The target is an N-acetyltransferase domain-containing protein. Its binding site combines helices, loops and nearby strands, with a hydrophobic patch bordered by polar and charged side chains.

Target sequence: MSAPVTVRIAEDPADREACFAIRKEVFVAEQGVPQDIEYDAYDAVAVHVLAVREDGEPLGTGRLLFGEVAAAKTGGDASVGSLGRLAVAGAARGLGIGVALVRAIEEAARAHGLTAVDLHAQTQALGFYERLGYVAYGPEFLDAGIPHRSMRRVL

Starting design, a 68-residue minibinder: SREEREVEEIVEILTRLRERGENLGALTPEQLRLIYRNRGNVEEIRRRLRERGFSDEEIDEIFFYLFQ

Computed backbone of the complex, before any changes:
Amino acid sequence: MSAPVTVRIAEDPADREACFAIRKEVFVAEQGVPQDIEYDAYDAVAVHVLAVREDGEPLGTGRLLFGEVAAAKTGGDASVGSLGRLAVAGAARGLGIGVALVRAIEEAARAHGLTAVDLHAQTQALGFYERLGYVAYGPEFLDAGIPHRSMRRVL
Amino acid sequence: SREEREVEEIVEILTRLRERGENLGALTPEQLRLIYRNRGNVEEIRRRLRERGFSDEEIDEIFFYLFQ
């Protein structure tokens, strides 16, 4: 049996650093996002979650934006949270960590009084979110030249 | 064509990982670049993976991790 996984809110500096290290591995090293744009100003005010294995190994992260910051990404509705920066370390893929991260973000959204969670999915990944209860809406759009759809789950 | 060869190579890589019980962390940087370069061909990749016996759930999880 694989070691159990927990997901917690990343509140201390070590947990925050672990979140950013996973994002760097996935988005910068693997996907080629320039390091200086992968971090953004929203990181300072976001809720970050960290998935860890029982032995302490960081496995994955996700980010929730809420309030006025999130409204810019969700069509002006401050009651809707914005999920982003969802990343799973390469060695942890295929173990259900992505699902655990999304569910943890949804719980954080409920704790902040939000009524739904929004995200922008690459069109290749819609099926994953559809299985989790997200519904695509609006037109396809490009972000950094890559086709995306907006998706939302009512909590 | 080059696209057809690359799609077939991707399907073979993923099939071998599944057969060996390995997770996607076993993909090399070169294999990840090949897969990412072919992100416009994912419906064909999905179709061929189904032909190899992958469930839609398996494919959705793979694509989530590869194209997040």

All structures and effects on binding were computed with a model, and none was measured.

At the start, the binder's fourth helix laid F64 against target L86, G98, F128 and Y129, and Y65 against target V88, R93 and G94. Binder D60 formed a salt bridge with target R131, while the binder's tail made backbone hydrogen bonds to target Q31 and Q122. Each mutant was built from the best design so far and compared with it.

For the Y36R mutant, predicted affinity improved. In the binder's second helix, tyrosine had only grazed target I146, whereas arginine formed a salt bridge with target E30. A long, positive side chain probably suited this acidic spot better. The mutation was kept.

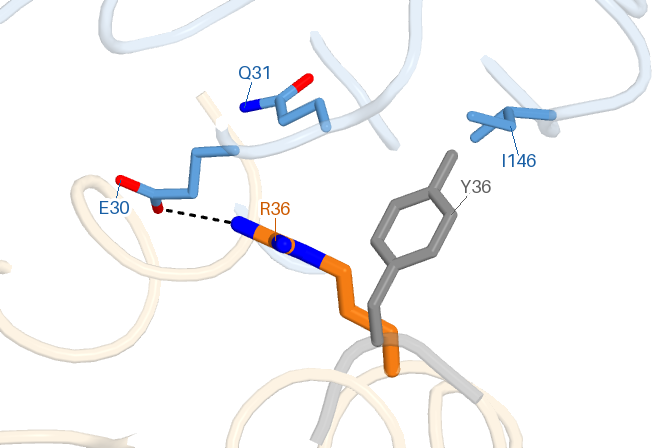
Y36R with target E30, Q31 and I146, showing the old side chain in gray, the new one in orange and target residues in blue. Only one of the repeated predictions is pictured each time, with dashes for its possible hydrogen bonds; the text counts only contacts that most of the models share.

E57L+F64I+F67A against the target was predicted to be strongly unfavorable. In the fourth helix, binder E57 had rested on target R131 and binder F64 on the hydrophobic patch, while F67 in the tail had contacted target Q122 and Q124. The mutant could not be placed reliably. Losing two aromatic rings is a plausible cause, though no mutation was isolated.

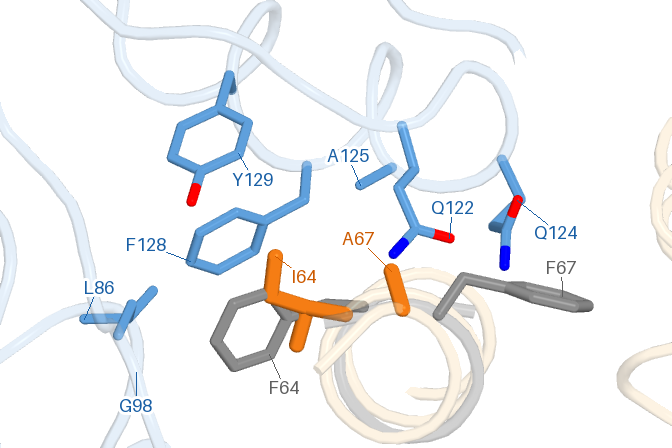
F64I and F67A with target L86, Q122, Q124, F128 and Y129.

Here is what G40R+V42G+Q68P did to the binder: it raised predicted affinity. At the C-terminus, proline gave up glutamine's hydrogen bond to the target V88 backbone, kept the contacts with target V26 and Q122, and added packing against target F27 and Q31. Binder loop position 40 made no lasting contact either way.

In the third helix, glycine at 42 largely withdrew from target Q124, which binder R46 and F63 now engaged, while binder F67 lost its backbone bond to target Q122. Either the proline's packing or the room left by valine may have helped. All three mutations were carried forward.

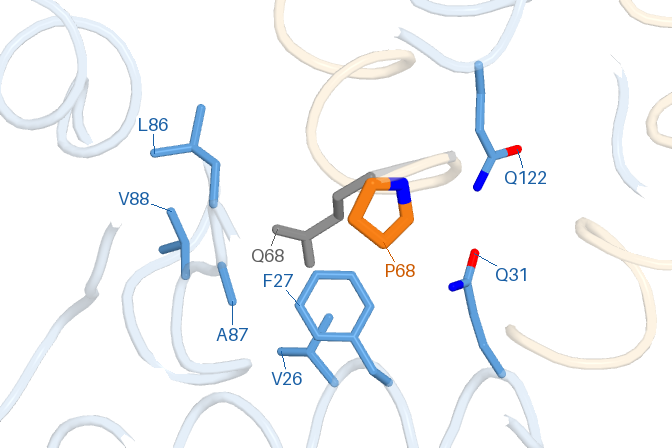
Q68P with target V26, F27, Q31, V88 and Q122.

The F64M mutant showed reduced binding in the model. Phenylalanine had spanned target L86, V88, G98, F128 and Y129, but methionine retained only F128. A flexible chain apparently covered this broad patch less well than a flat ring.

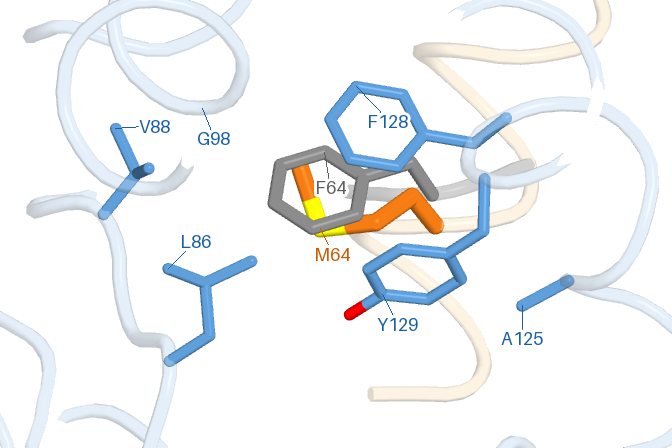
F64M with target L86, V88, G98, F128 and Y129.

L27P+R39Y was evaluated for its effect on binding, and the prediction was favorable. Both positions lie in binder loops. Tyrosine kept arginine's contacts with target Q122, Q124 and I146, added packing on target Q122, Q124 and P147, and hydrogen-bonded to the target backbone at T123 and Q124. Proline, replacing a leucine with no stable contact, merely brushed target E30 and R93.

Elsewhere, binder R36 traded its salt bridge for hydrogen bonds to target Q31 and moved away from the like charge of target R93, whose backbone now bonded to that of binder L24. The tyrosine looks the likelier contributor, but it was not tested alone. Both mutations were kept.

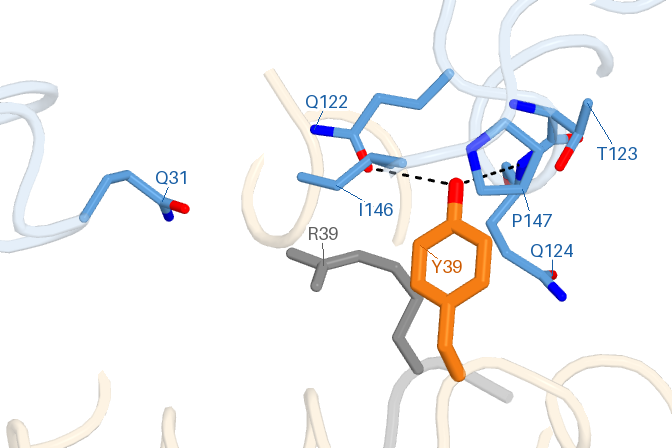
R39Y with target Q122, T123, Q124, I146 and P147.

For N23Q+R36P+P68V, the predicted call was much weaker binding. Binder loop residue 23 lost its hold on target A91, proline at 36 lost the hydrogen bonds to target Q31, and valine at 68 retained only target F27. Proline may also have strained the second helix, but the effects cannot be separated.

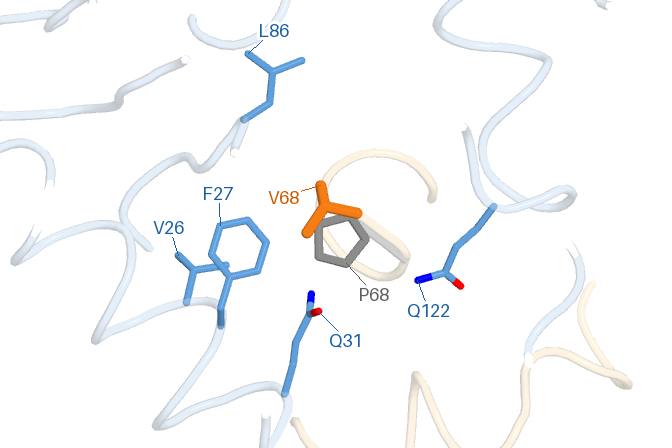
P68V with target F27, Q31 and Q122.

For the D56P+Y65F mutant, predicted affinity declined. Position 56, in the binder's fourth helix, hardly reached target R131 before or after. Phenylalanine at 65 still lay against target V88 and R93, but tyrosine's hydrogen bond to the target G94 backbone was gone. The missing hydroxyl may explain the decline, although the proline could have contributed.

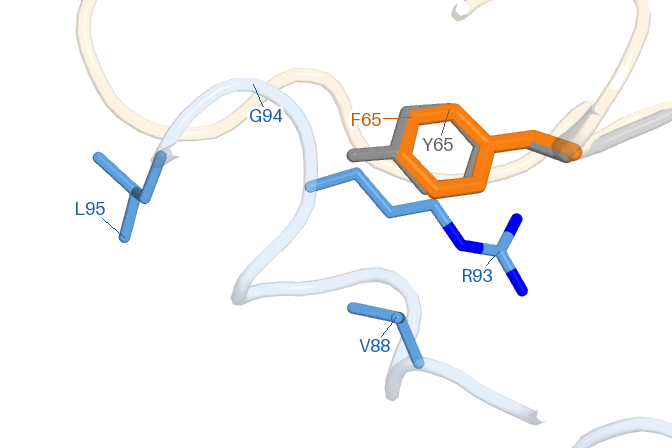
Y65F with target V88, R93, G94 and L95.

E61D against the target was computed to be unfavorable. Glutamate in the fourth helix had lightly touched target G94 and F128, and the shorter aspartate reached only F128. Binder Y39 also switched a hydrogen bond from target Q122 to T123. These small shifts do not clearly explain the result.

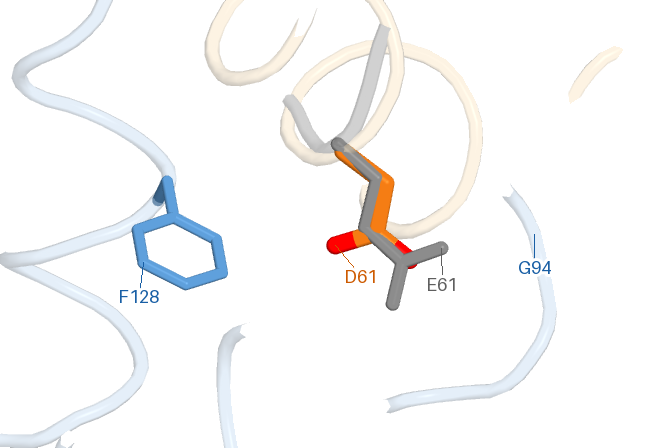
E61D with target G94 and F128.

What L24R+E57V+E61R did to the binder was lower its predicted affinity sharply. Binder loop residue L24 had nestled against target R93 and G94, with binder E57 on target R131 and binder E61 near target G94 and F128. No dependable bound structure emerged. Adding positive charge and removing negative charge near two target arginines may have caused repulsion.

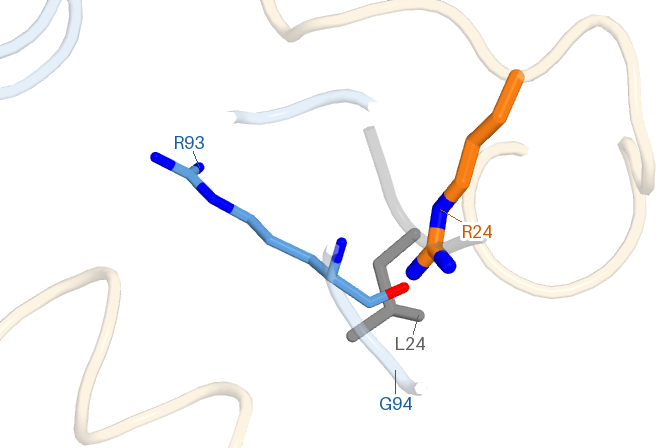
L24R, overlaid on the earlier design's pose, with target R93 and G94.

The G42Y+D60N mutant showed greatly reduced predicted binding, and its position on the target was uncertain. Neutral asparagine could not reproduce the salt bridge from binder D60 to target R131. Tyrosine may also have crowded target Q124, which glycine had only skimmed.

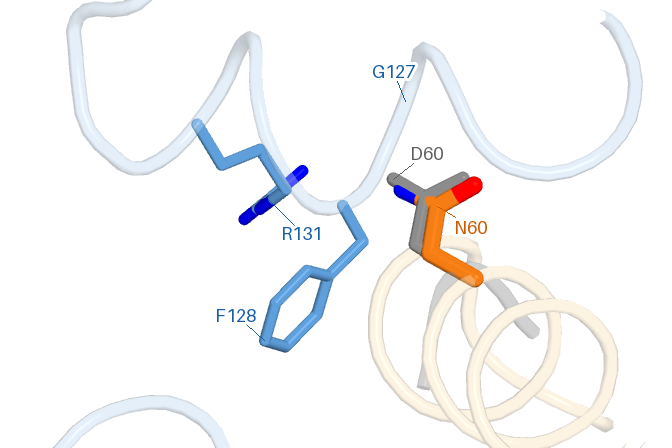
D60N with target G127, F128 and R131.

E57S+D60P+L66Y was evaluated, and the computed call was strongly unfavorable. All three positions lie in the binder's fourth helix. Serine nearly lost touch with target R131, and proline packed there without a salt bridge. Residue 66 exchanged its backbone bond to target Q31 for packing on target R93, and binder R36 and Y39 lost hydrogen bonds too. Lost charge pairing and a distorted helix are both plausible causes.

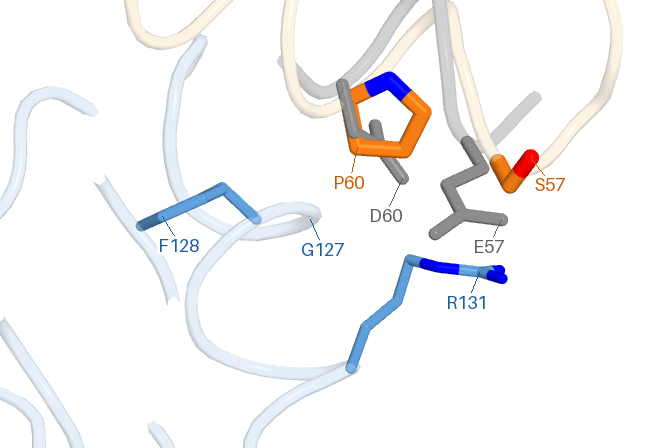
D60P and E57S with target G127, F128 and R131.

On R36N, the prediction was reduced binding. Arginine had hydrogen-bonded to both the side chain and the backbone of target Q31, whereas asparagine made no persistent contact. Although polar, it was probably too short to bridge the gap.

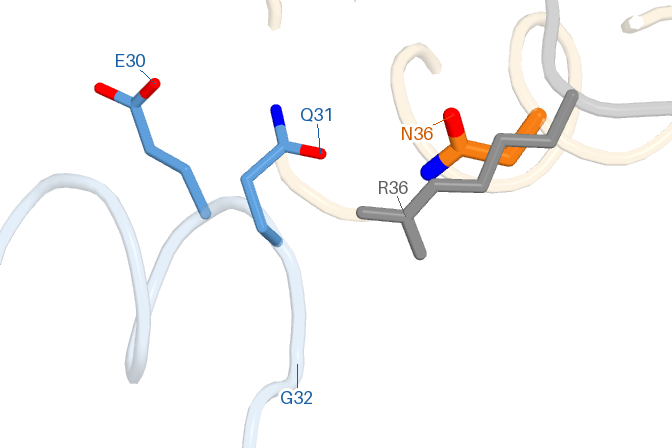
R36N with target E30, Q31 and G32.

For the L32F mutant, modelled affinity fell steeply. Leucine in the second helix had leaned on target E30, and phenylalanine touched target Q31 as well. However, hydrogen bonds from binder Y39 to target Q122 and from binder L66 to target Q31 disappeared. The larger ring may have disturbed this polar network.

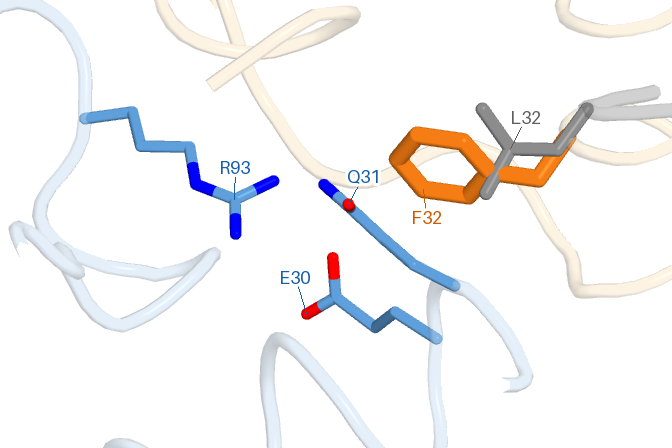
L32F with target E30, Q31 and R93.

L24F+E61Q+F64Y against the target was predicted to be highly unfavorable. Binder L24 had held the target loop at R93 and G94, binder E61 had sat at the edge of the interface, and binder F64 had covered target L86, F128 and Y129. The new contacts could not be modelled with confidence. Burying a hydroxyl in the hydrophobic patch or adding bulk against the loop could have been costly.

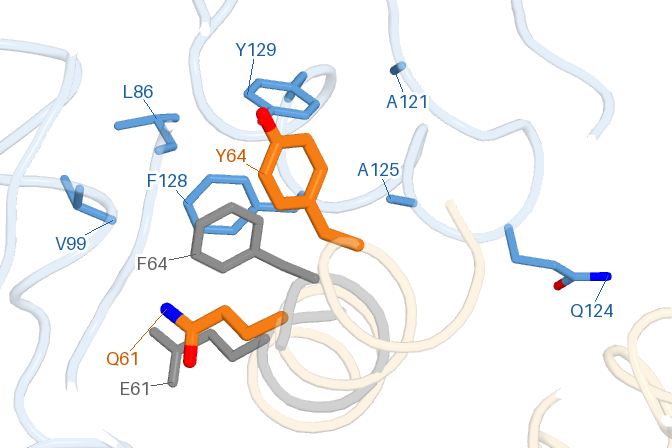
F64Y and E61Q, overlaid on the earlier design's pose, with target L86, A125, F128 and Y129.

Here is what L66V did: it greatly lowered predicted affinity. The backbone bond from this binder position to target Q31 vanished, as did the contacts of binder L24 with target R93 and the bond from binder Y39 to target Q122. Valine branches close to the backbone and suits helices less well than leucine, so it may have shifted the end of the fourth helix.

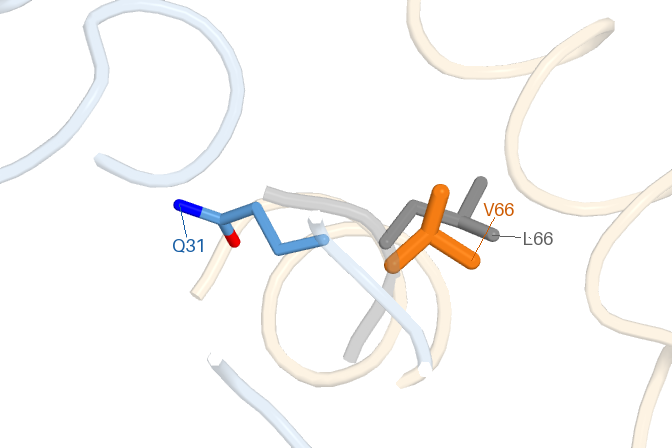
L66V with target Q31.

The F67N mutant showed weaker computed binding. In the binder's tail, phenylalanine had lain across target Q122 and Q124, but asparagine reached only Q122, and binder Y39 lost its hydrogen bond to that residue. Even polar glutamines appear to offer useful packing surface to a ring.

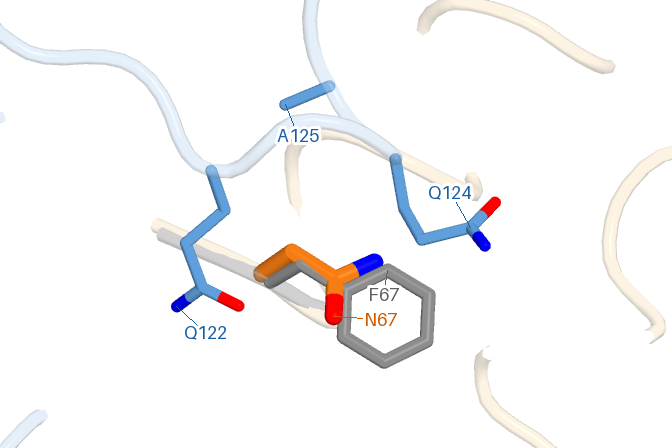
F67N with target Q122, Q124 and A125.

The best design overall combined Y36R, G40R+V42G+Q68P and L27P+R39Y. It was predicted to bind far better than the starting design, and its interface was modelled with confidence.

Final sequence: SREEREVEEIVEILTRLRERGENLGAPTPEQLRLIRRNYRNGEEIRRRLRERGFSDEEIDEIFFYLFP

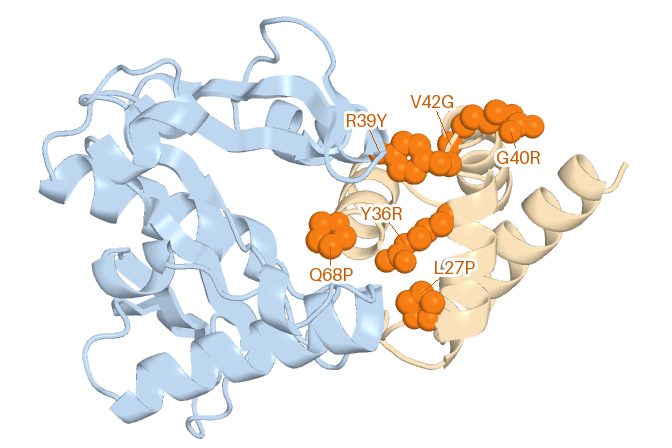
The final complex, with the target in pale blue, the binder in pale orange and side chains that differ from the start as orange spheres.

For this target, the predictions favored aromatic packing surrounded by well-placed polar contacts. Binder position 64 did best with phenylalanine against target L86, F128 and Y129, and position 67 with a ring across target Q122 and Q124. Tyrosines at binder 39 and 65 combined packing with hydrogen bonds to the target backbone. A long arginine at 36 reached target Q31, and aspartate at 60 paired with target R131. The favored binder also had leucines at 24, 32 and 66, glutamate at 61, glycine at 42 and proline at 68. Of these preferences, only those at 32, 36, 61, 64, 66 and 67 were tested by single mutations.

The predictions argued against shorter side chains at binder 36 and 61, extra bulk at 32, valine at 66, and removal of the rings at 64 and 67. Less directly, the combined mutants warned against prolines in the contacting helices and against losing negative charge near the target's arginines. Many weaker mutants also lost the hydrogen bond from binder Y39 to target Q122, so a mutation is best judged across the whole modelled interface.